Designing a nanobody against IscA

A protein surface made of beta strands and their connecting loops poses a mixed chemical problem. Oily side chains lie beside polar groups, so a binder has to cover the former while making up for any water it strips from the latter. The site considered here belongs to IscA, an iron-binding protein of Fe-S cluster assembly from Actinomycetes, and the binder is a nanobody. Every structure and outcome below is computed rather than measured.

The target sequence: MLTLTDNARFAVQDIAARAGLPEEGGLRIAESEAQTGAFELSLVAAPLDGDEIIDAGSAHVYVEPTTSEILADQKLDAVPSPEGTGFLLAPQDAPDAGADGVAR

The starting nanobody: QLQLVESGGGLVQAGGSMRLSCAASGSFSDYQGGWHRQAPGKQRELVAAINGGLLLYDDSVKGRFTISRDNTKNTVYLQMNSLKVEDTAVYYCARLVKGEEVTYYWGQGTQVTVSS

Computed backbone of the complex, before any changes:
């Protein structure tokens, strides 16, 4: 199952709040149809039918069912940015991108 | 010093298409490219961002806008299809560069006007 760093949890909460999303609103991850090997991140008001619900604490992260297996050993991390948009993927056993509030 | 050159804005009828380009001057490796917009009386908001294989879109543009990147030209594109009047805004290119500190570079903005 995809995991989140503390940086990513805060970034998702922040961008969802700035977008004015309802309580279930959050970040959705799916494979890109337009760019092979890419993943699309979307701000959504609620999960779509069949989405995997990622344990993200108070943040809401959803993964398209066909994408779930591909991301199962990955983590979502974030680097600081003014808009909370510096997301990145890394293997779960790799060091986090930043030092801020995340275990090393 | 990094400079961003935006191009492609202008006037377009609703339902039409437009492509914005953001070329970076000089040679550098940035972490993320993105597009933001600011409509009259509103705060600047994210439209789309691209970071390696991660693509982020605001829900209001998903399915209509496509962000892409050509690393050989150091250029980030925003293809805008099925344009609506509410897409009218100044569009700003942004590039996020990770060095010793994270640095966010902004273009000067380009006006996109969608008429009915």
């Amino acid at each position: 199952m995809l995991t989140l760093t503390d940086n990513a949890r805060f970034a998702v909460q922040d961008i969802a709040a700035r977008a004015g999303l309802p309580e279930e609103g959050g970040l959705r991850i799916a494979e890109s149809e337009a760019q092979t090997g890419a993943f699309e991140l979307s701000l959504v008001a609620a999960p779509l039918d069949g989405d995997e619900i990622i344990d993200a604490g108070s943040a809401h992260v959803y993964v398209e069912p066909t994408t779930s297996e591909i991301l199962a050993d990955q983590k979502l991390d974030a680097v600081p940015s003014p808009e909370g948009t510096g997301f990145l993927l890394a293997p779960q056993d790799a060091p986090d991108a930043g030092a801020d509030g995340v275990a090393r | 010093q990094l400079q961003l050159v935006e191009s492609g804005g202008g006037l377009v009828q609703a339902g039409g298409s437009m492509r914005l380009s953001c070329a970076a001057s000089g040679s550098f490796s940035d972490y993320q490219g993105g597009w933001h917009r600011q409509a009259p009386g509103k705060q600047r908001e994210l439209v789309a961002a691209i970071n390696g294989g991660l693509l982020l879109y605001d829900d209001s543009v998903k399915g209509r806008f496509t962000i892409s990147r050509d690393n050989t030209k150091n250029t980030v594109y925003l293809q805008m299809n099925s344009l609506k009047v509410e897409d009218t805004a100044v569009y700003y290119c942004a590039r996020l560069v990770k060095g010793e500190e994270v640095t966010y570079y902004w273009g000067q903005g380009t006006q996109v006007t969608v008429s009915s």

Numbering runs sequentially along each chain and follows no antibody scheme. All swaps are in the nanobody, whose binding loops are CDR1, CDR2 and CDR3. Each variant is built on, and compared with, the best design so far, called the template.

The first variant carries L54F and L56V in CDR2 and L96Y in CDR3. The starting nanobody has no reliable placement on IscA, so the contacts of these leucines are unknown. With the swaps made, recognition of the target is predicted to deteriorate. The variant cannot be placed either, leaving the loss unexplained, and the starting design remains the template.

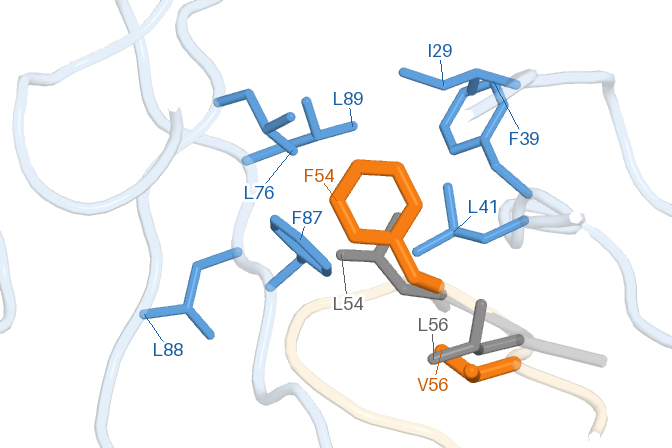
L54F and L56V near target Phe39, Leu41 and Phe87, with old side chains gray, new ones orange and target residues blue. In every panel, a dashed line is a polar contact in that particular model; some don't hold up in repeat predictions, and the text doesn't count them.

Next come N51F and G53P, both in CDR2 and again with no earlier contacts to go by. Carrying them, the modelled complex appears more stable, and the nanobody takes up a definite position. Phe51 rests against target Gly86 and Phe87. Pro53 lies against target Phe39 and Leu89, and its backbone hydrogen-bonds to that of Phe39. The aromatic ring probably buries oily surface while proline stiffens the loop, though their shares cannot be separated. This variant becomes the template.

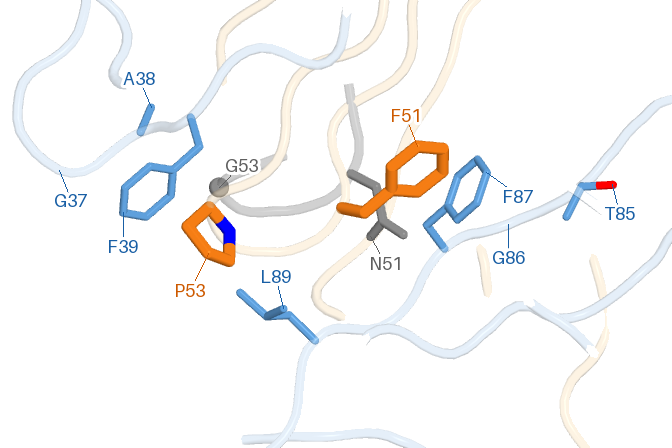
N51F and G53P among target Phe39, Gly86, Phe87 and Leu89.

L56Y replaces a leucine that leans on target Leu41, and G99R a CDR3 glycine with no lasting contact. This binder is predicted to match the template. Tyr56 still meets Leu41, suggesting that a ring can do the leucine's job, and Arg99 finds no steady partner. Elsewhere, Phe51 trades target Gly86 for Leu41, while the binder's Leu96 and Tyr104 reach target Gly86 and Thr85, respectively. The template stays as it is.

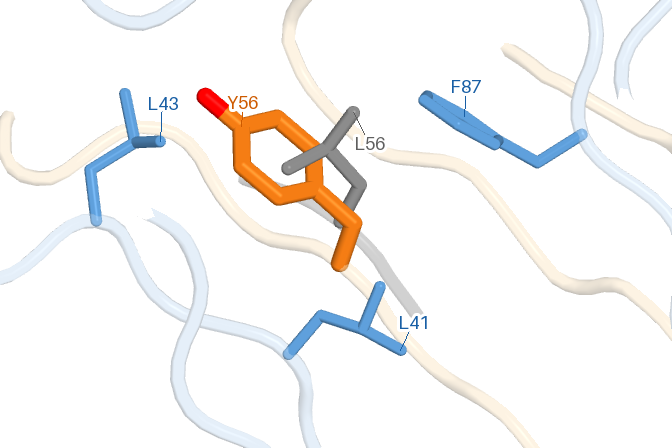
L56Y beside target Leu41, Leu43 and Phe87.

F51V shrinks the side chain covering target Gly86 and Phe87, and E100Y replaces a CDR3 glutamate that grazes target Ala99. In the prediction, the pair seems highly unfavorable to binding. No dependable complex forms, plausibly because valine cannot span the surface that the ring covers. Neither swap is kept.

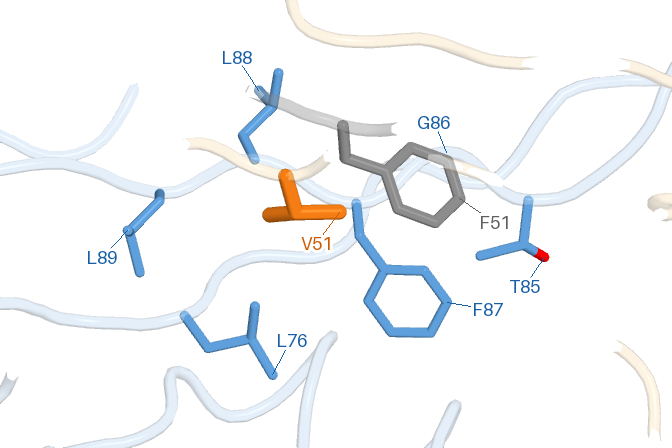
F51V with target Gly86, Phe87 and Leu88.

Another variant combines Y31L, F51H and L55M. Tyr31, in CDR1, has no regular partner, and Phe51 sits on target Gly86 and Phe87. Leu55 touches target Ala38 and Glu40, and its backbone hydrogen-bonds to those of target Phe39 and Leu41, much as neighboring strands pair in a sheet. Modelled with IscA, the variant is seemingly a far weaker binder. Its position is unresolved. Histidine may be too polar to stand in for phenylalanine, but the other swaps could share the blame.

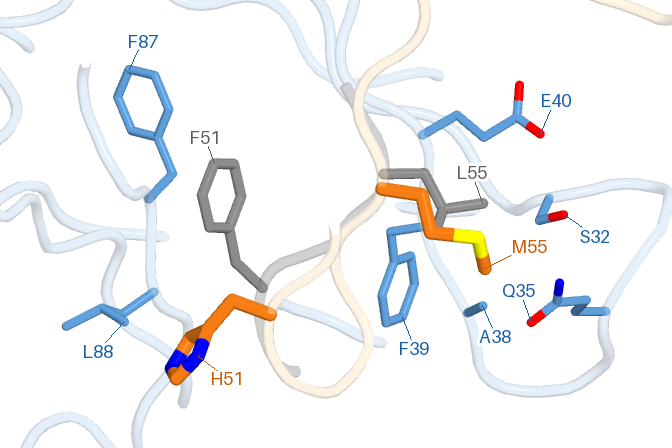
F51H and L55M near target Ala38, Phe39, Glu40 and Phe87.

Y31D and K98E put acids at CDR1 and CDR3 positions without steady contacts, while L56N puts an amide where leucine meets target Leu41. Should these swaps be made, recognition is expected to deteriorate. The nanobody no longer docks convincingly. Asparagine is probably a poor neighbor for an oily side chain, although the added negative charge may also matter.

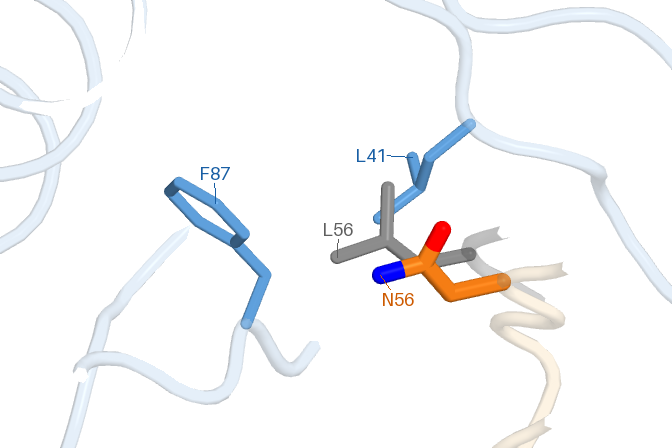
L56N next to target Leu41 and Phe87.

P53Y enlarges the residue lying on target Phe39 and Leu89, and L55A trims the one against target Ala38 and Glu40. With both, the computed complex appears much less stable than the template's. No new contacts can be trusted. Both old residues also bond to the target's backbone, and their side chains may help hold CDR2 in the shape that this requires.

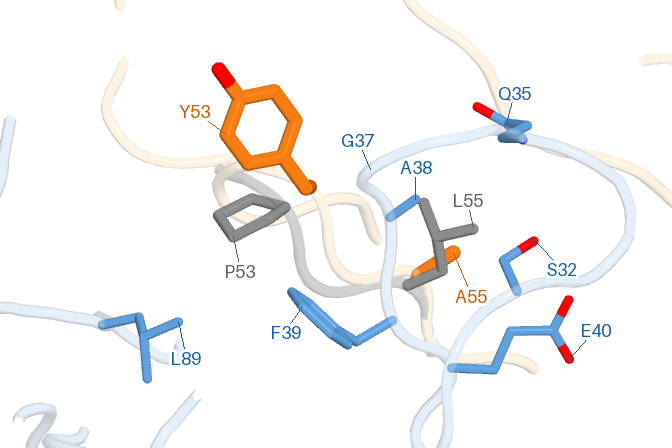
P53Y and L55A, laid onto the template's pose, by target Ala38, Phe39, Glu40 and Leu89.

P53S, L56S and Y57K make CDR2 more polar. The proline contacts target Phe39 and Leu89, the leucine contacts Leu41, and the tyrosine only brushes Gln35, Glu40 and Leu41. This binder is predicted to underperform the template by a wide margin. It finds no clear seat, perhaps because small, water-loving serines leave the target's hydrophobic side chains uncovered.

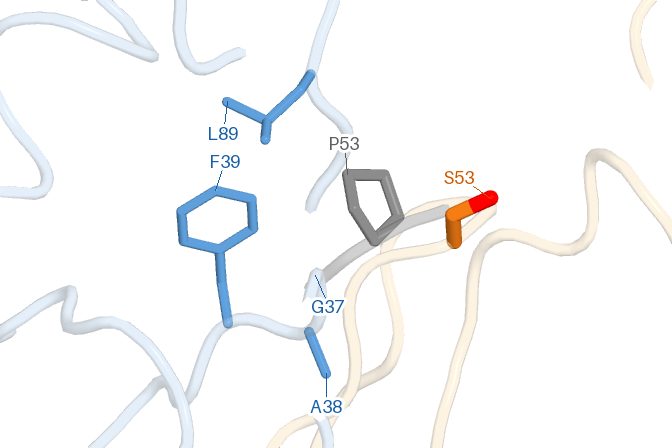
P53S with target Ala38, Phe39 and Leu89.

K98R, E100G and Y104R all fall in CDR3. Lys98 has no consistent contact, while Glu100 and Tyr104 just reach target Ala99 and Ser81, respectively. The set seems inconsequential for predicted binding. Arg104 hydrogen-bonds to target Ser81 and lies against Glu83, Arg98 skims target Ala97, and Gly100 holds nothing. The binder's Leu54 also gains target Phe87 and Leu88. The new polar contacts may only repay the cost of displacing water, and the swaps are not carried forward.

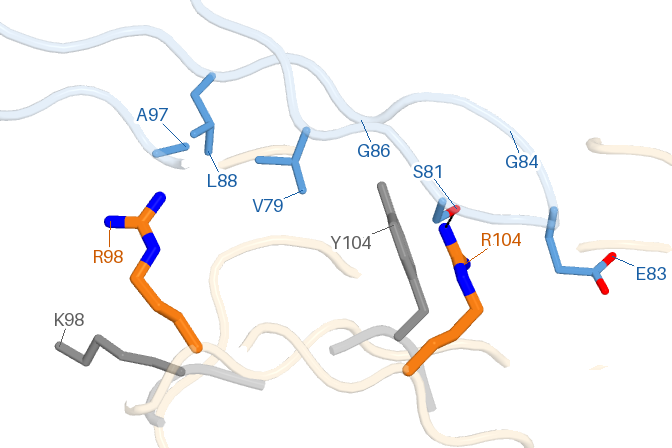
K98R and Y104R near target Ser81, Glu83 and Ala97.

P53G restores the original glycine where proline meets target Phe39 and Leu89, and E100D shortens the acid that grazes target Ala99. The modelled variant is seemingly a much weaker binder. Although Phe51 is still present, the defined binding position is gone. Since position 100 accepts glycine in the previous variant, losing proline is the likelier cause: its ring supplies both nonpolar surface and backbone restraint.

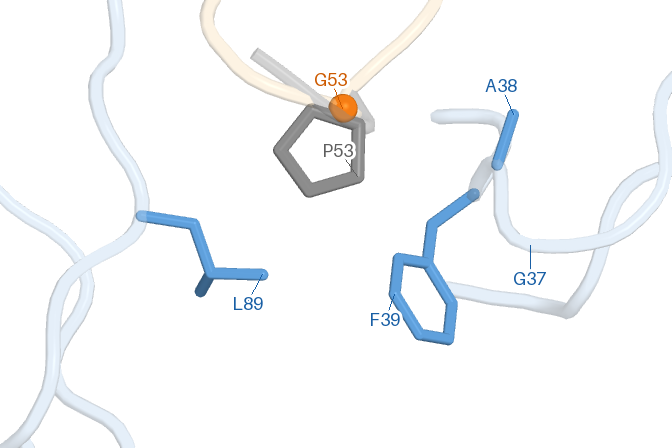
P53G beside target Gly37, Phe39 and Leu89.

V102I enlarges a CDR3 valine resting on target Val79, and Y104T replaces the tyrosine that skims target Ser81. With these swaps, recognition is expected to continue about unaltered. Ile102 keeps Val79, Thr104 meets target Glu83, and Leu54 picks up target Phe87. Position 104 apparently tolerates quite different side chains. The template still carries only N51F and G53P.

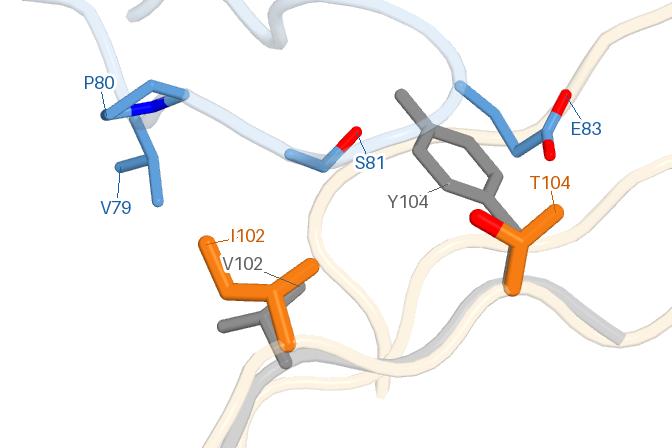
V102I and Y104T, with the old binder laid onto the new pose, near target Val79, Ser81 and Glu83.

F51R, L54M and L55I return to CDR2. Phe51 covers target Gly86 and Phe87, Leu54 nestles among Phe39, Leu41 and Leu89, and Leu55 runs along the target from Ala38 to Leu41. Carrying these swaps, the predicted complex appears far less stable. Its geometry is uncertain. A charge on hydrophobic surface is an obvious suspect, though reshaping either leucine could also hurt.

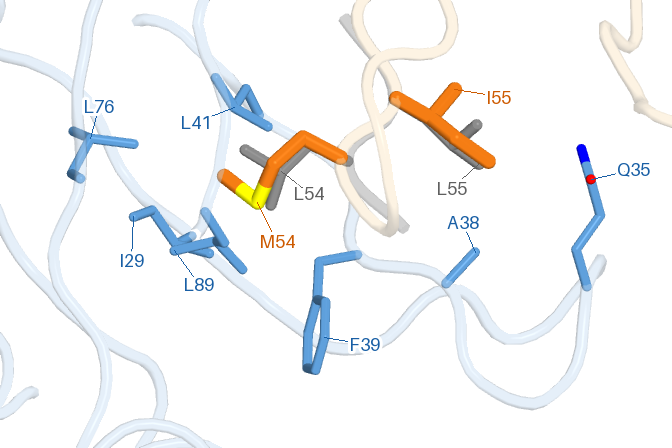
L54M and L55I among target Ala38, Phe39, Leu41 and Leu89.

L54I and L56I exchange leucines for their isomer, and E101D shortens a CDR3 acid with no stable contact. Both leucines touch target Leu41, and Leu54 also meets Phe39 and Leu89. This binder is computed to fall far short of the template. It cannot be placed with confidence. Hydrophobicity hardly changes, so shape may be the issue: isoleucine branches closer to the backbone and fills space differently.

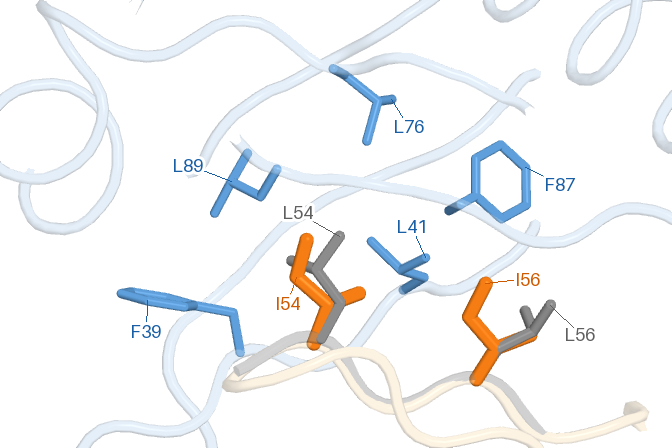
L54I and L56I, laid onto the template's pose, with target Phe39, Leu41 and Leu89.

Q32H alters a CDR1 glutamine at the fringe of target Phe87 and Leu88, while P53F and L55Y replace the residues bonded to the target's backbone at Phe39 and Leu41. Together they seem strongly unfavorable to predicted binding. No credible arrangement emerges. Bulky rings might keep the backbones too far apart to pair, and proline's restraint is lost as well.

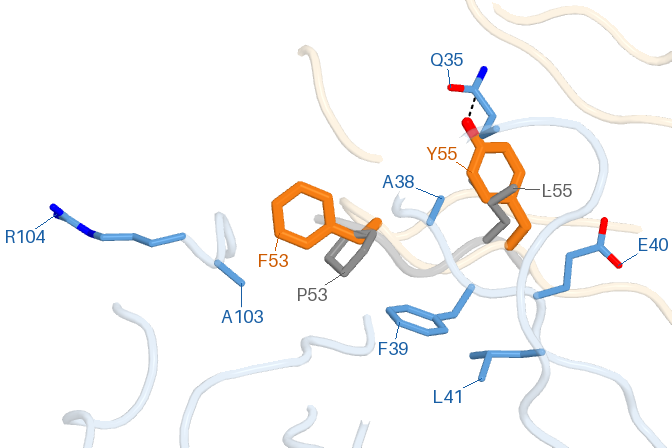
P53F and L55Y near target Ala38, Phe39, Glu40 and Leu41.

L54Y and L56W bring aromatic rings to the leucines that share target Leu41, the first of which also contacts Phe39 and Leu89. Modelled in complex, this variant is seemingly a far weaker binder. Its contacts cannot be assigned. Position 56 has already accepted tyrosine, so crowding at 54 is a reasonable guess, though tryptophan may itself be too large.

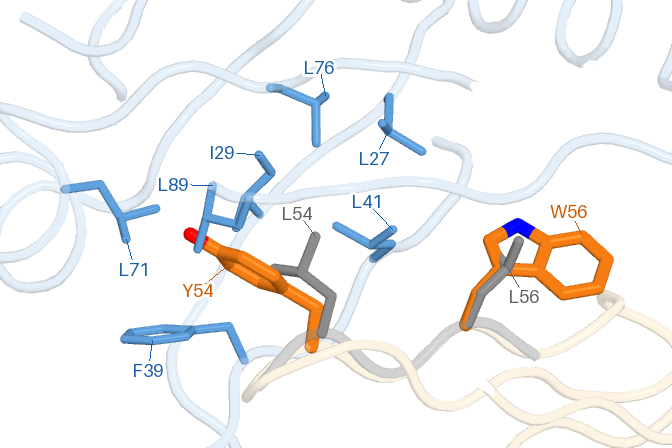
L54Y and L56W, laid onto the template's pose, by target Phe39, Leu41, Leu76 and Leu89.

L54F puts a phenyl ring in place of the leucine among target Phe39, Leu41 and Leu89, and L55Q puts an amide in place of the one on Ala38 and Glu40. Should both be made, recognition is predicted to deteriorate sharply. The nanobody has no settled position. A flat ring may fit poorly at 54, or glutamine may give up useful nonpolar contact at 55.

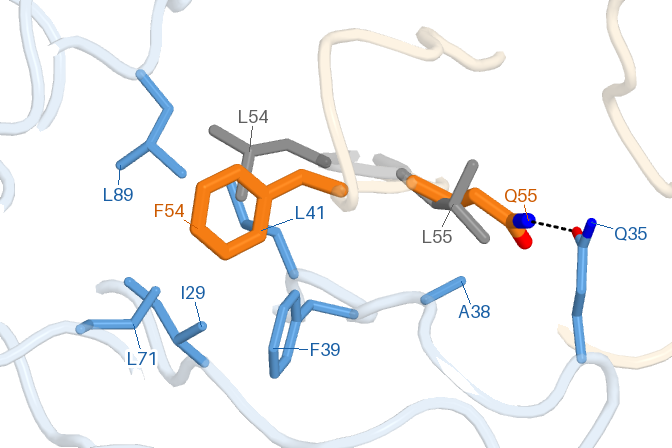
L54F and L55Q with target Ala38, Phe39, Leu41 and Leu89.

F51V now appears with Y57L and E100M. Phe51 lies on target Gly86 and Phe87, whereas Tyr57 only brushes the region around target Glu40, and Glu100 grazes target Ala99. With these swaps, the computed complex appears much less stable. It is too uncertain to show contacts, but valine at 51 has now fared badly with different companions, which points toward the missing ring.

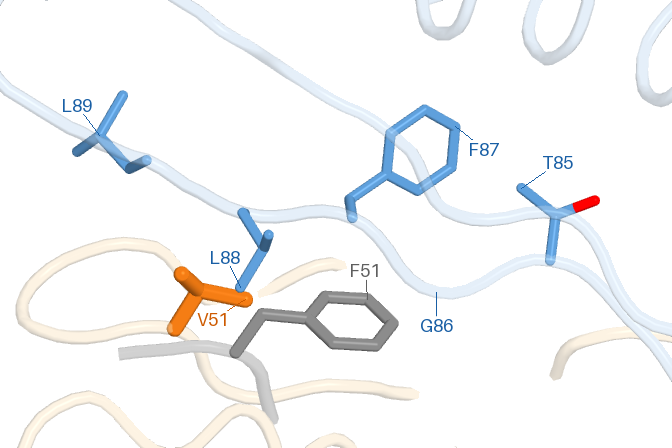
F51V beside target Thr85, Gly86 and Phe87.

Y31F removes a hydroxyl from a residue with no steady partner, L54Q makes the neighbor of target Phe39, Leu41 and Leu89 polar, and L55V shortens the side chain on target Ala38 and Glu40. This binder is expected to underperform the template badly. It lacks a trustworthy placement. Burying an amide among oily groups is probably costly, and valine may add to the loss.

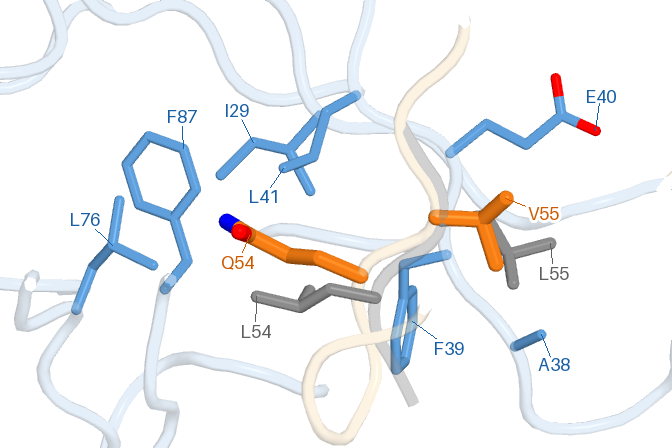
L54Q and L55V, laid onto the template's pose, near target Phe39, Glu40 and Leu41.

Q32E, L56Y and V102P change one residue in each loop. Gln32 lightly touches target Phe87 and Leu88, Leu56 leans on Leu41, and Val102 rests on Val79. Placed in the template, the set seems highly favorable to predicted binding. Tyr56 and Pro102 keep their predecessors' partners, and Glu32 just reaches target Thr85 and Gly86. Elsewhere the binder's Tyr31 gains target Val79, Leu54 trades target Phe39 for Leu88, Tyr104 gains target Glu83, and Pro53 lets go of target Leu89.

Proline may steady CDR3 and help the nanobody settle a little differently. Because L56Y made no clear difference alongside G99R, the other swaps or the combination are likelier sources of the gain, but the contacts do not decide the matter. All three are kept.

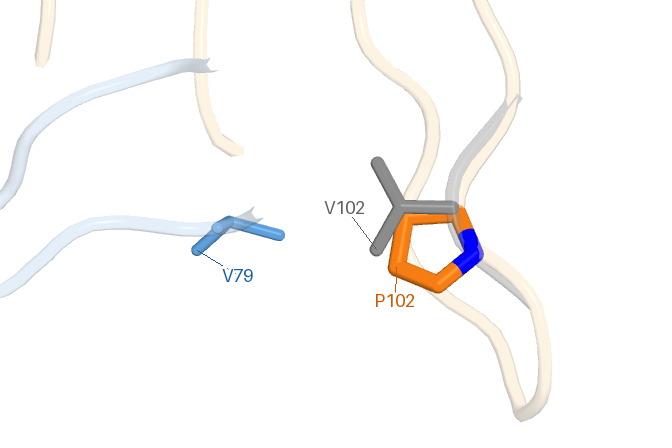
V102P beside target Val79, with the old binder laid onto the new pose.

That variant is the best design overall, differing from the start by Q32E, N51F, G53P, L56Y and V102P. It is predicted to bind far better than the starting nanobody, with moderate confidence in the modelled interface.

The final sequence: QLQLVESGGGLVQAGGSMRLSCAASGSFSDYEGGWHRQAPGKQRELVAAIFGPLLYYDDSVKGRFTISRDNTKNTVYLQMNSLKVEDTAVYYCARLVKGEEPTYYWGQGTQVTVSS

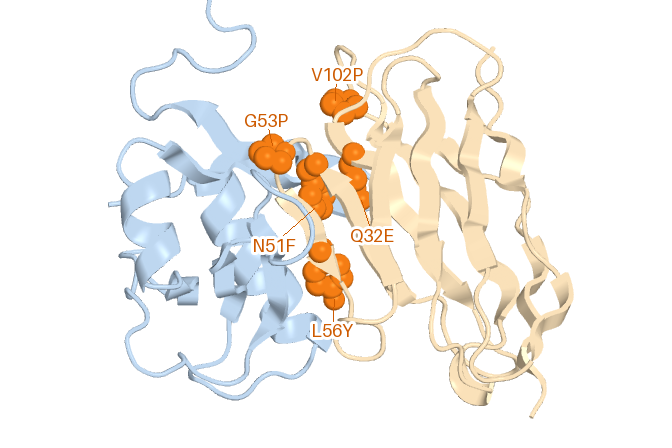
The whole final complex, with IscA pale blue, the nanobody pale orange and the side chains that differ from the start as orange spheres.

The predictions favor a binder whose CDR2 pairs its backbone with target Phe39 and Leu41 and covers the oily surface nearby. That means phenylalanine at 51 against target Gly86 and Phe87, proline at 53 on Phe39, leucine at 54 among Leu41, Phe87, Leu88 and Leu89, and leucine at 55 along Gln35, Ala38 and Glu40. Either leucine or tyrosine at 56 can cover target Leu41.

Around this core, the favored design gathers Tyr31, Leu96 and Pro102 on target Val79, sets Tyr57 on target Glu40, and lays Tyr104 over target Ser81, Glu83 and Gly84. The framework adds hydrogen bonds from the backbone of Ile67 to target Gln35 and from Trp106 to target Glu83. Glu32, Tyr56 and Pro102 are best kept as a set, while positions 98 to 100 and 104 appear more forgiving.

The changes to avoid are polar or charged side chains in the CDR2 core, loss of Pro53, and smaller, bulkier or differently branched replacements for Leu54 and Leu55. These swaps were all tried in groups, so each rule is an inference, but together the predictions favor a stiff, hydrophobic CDR2 whose side chains closely match the shape of the target's strands.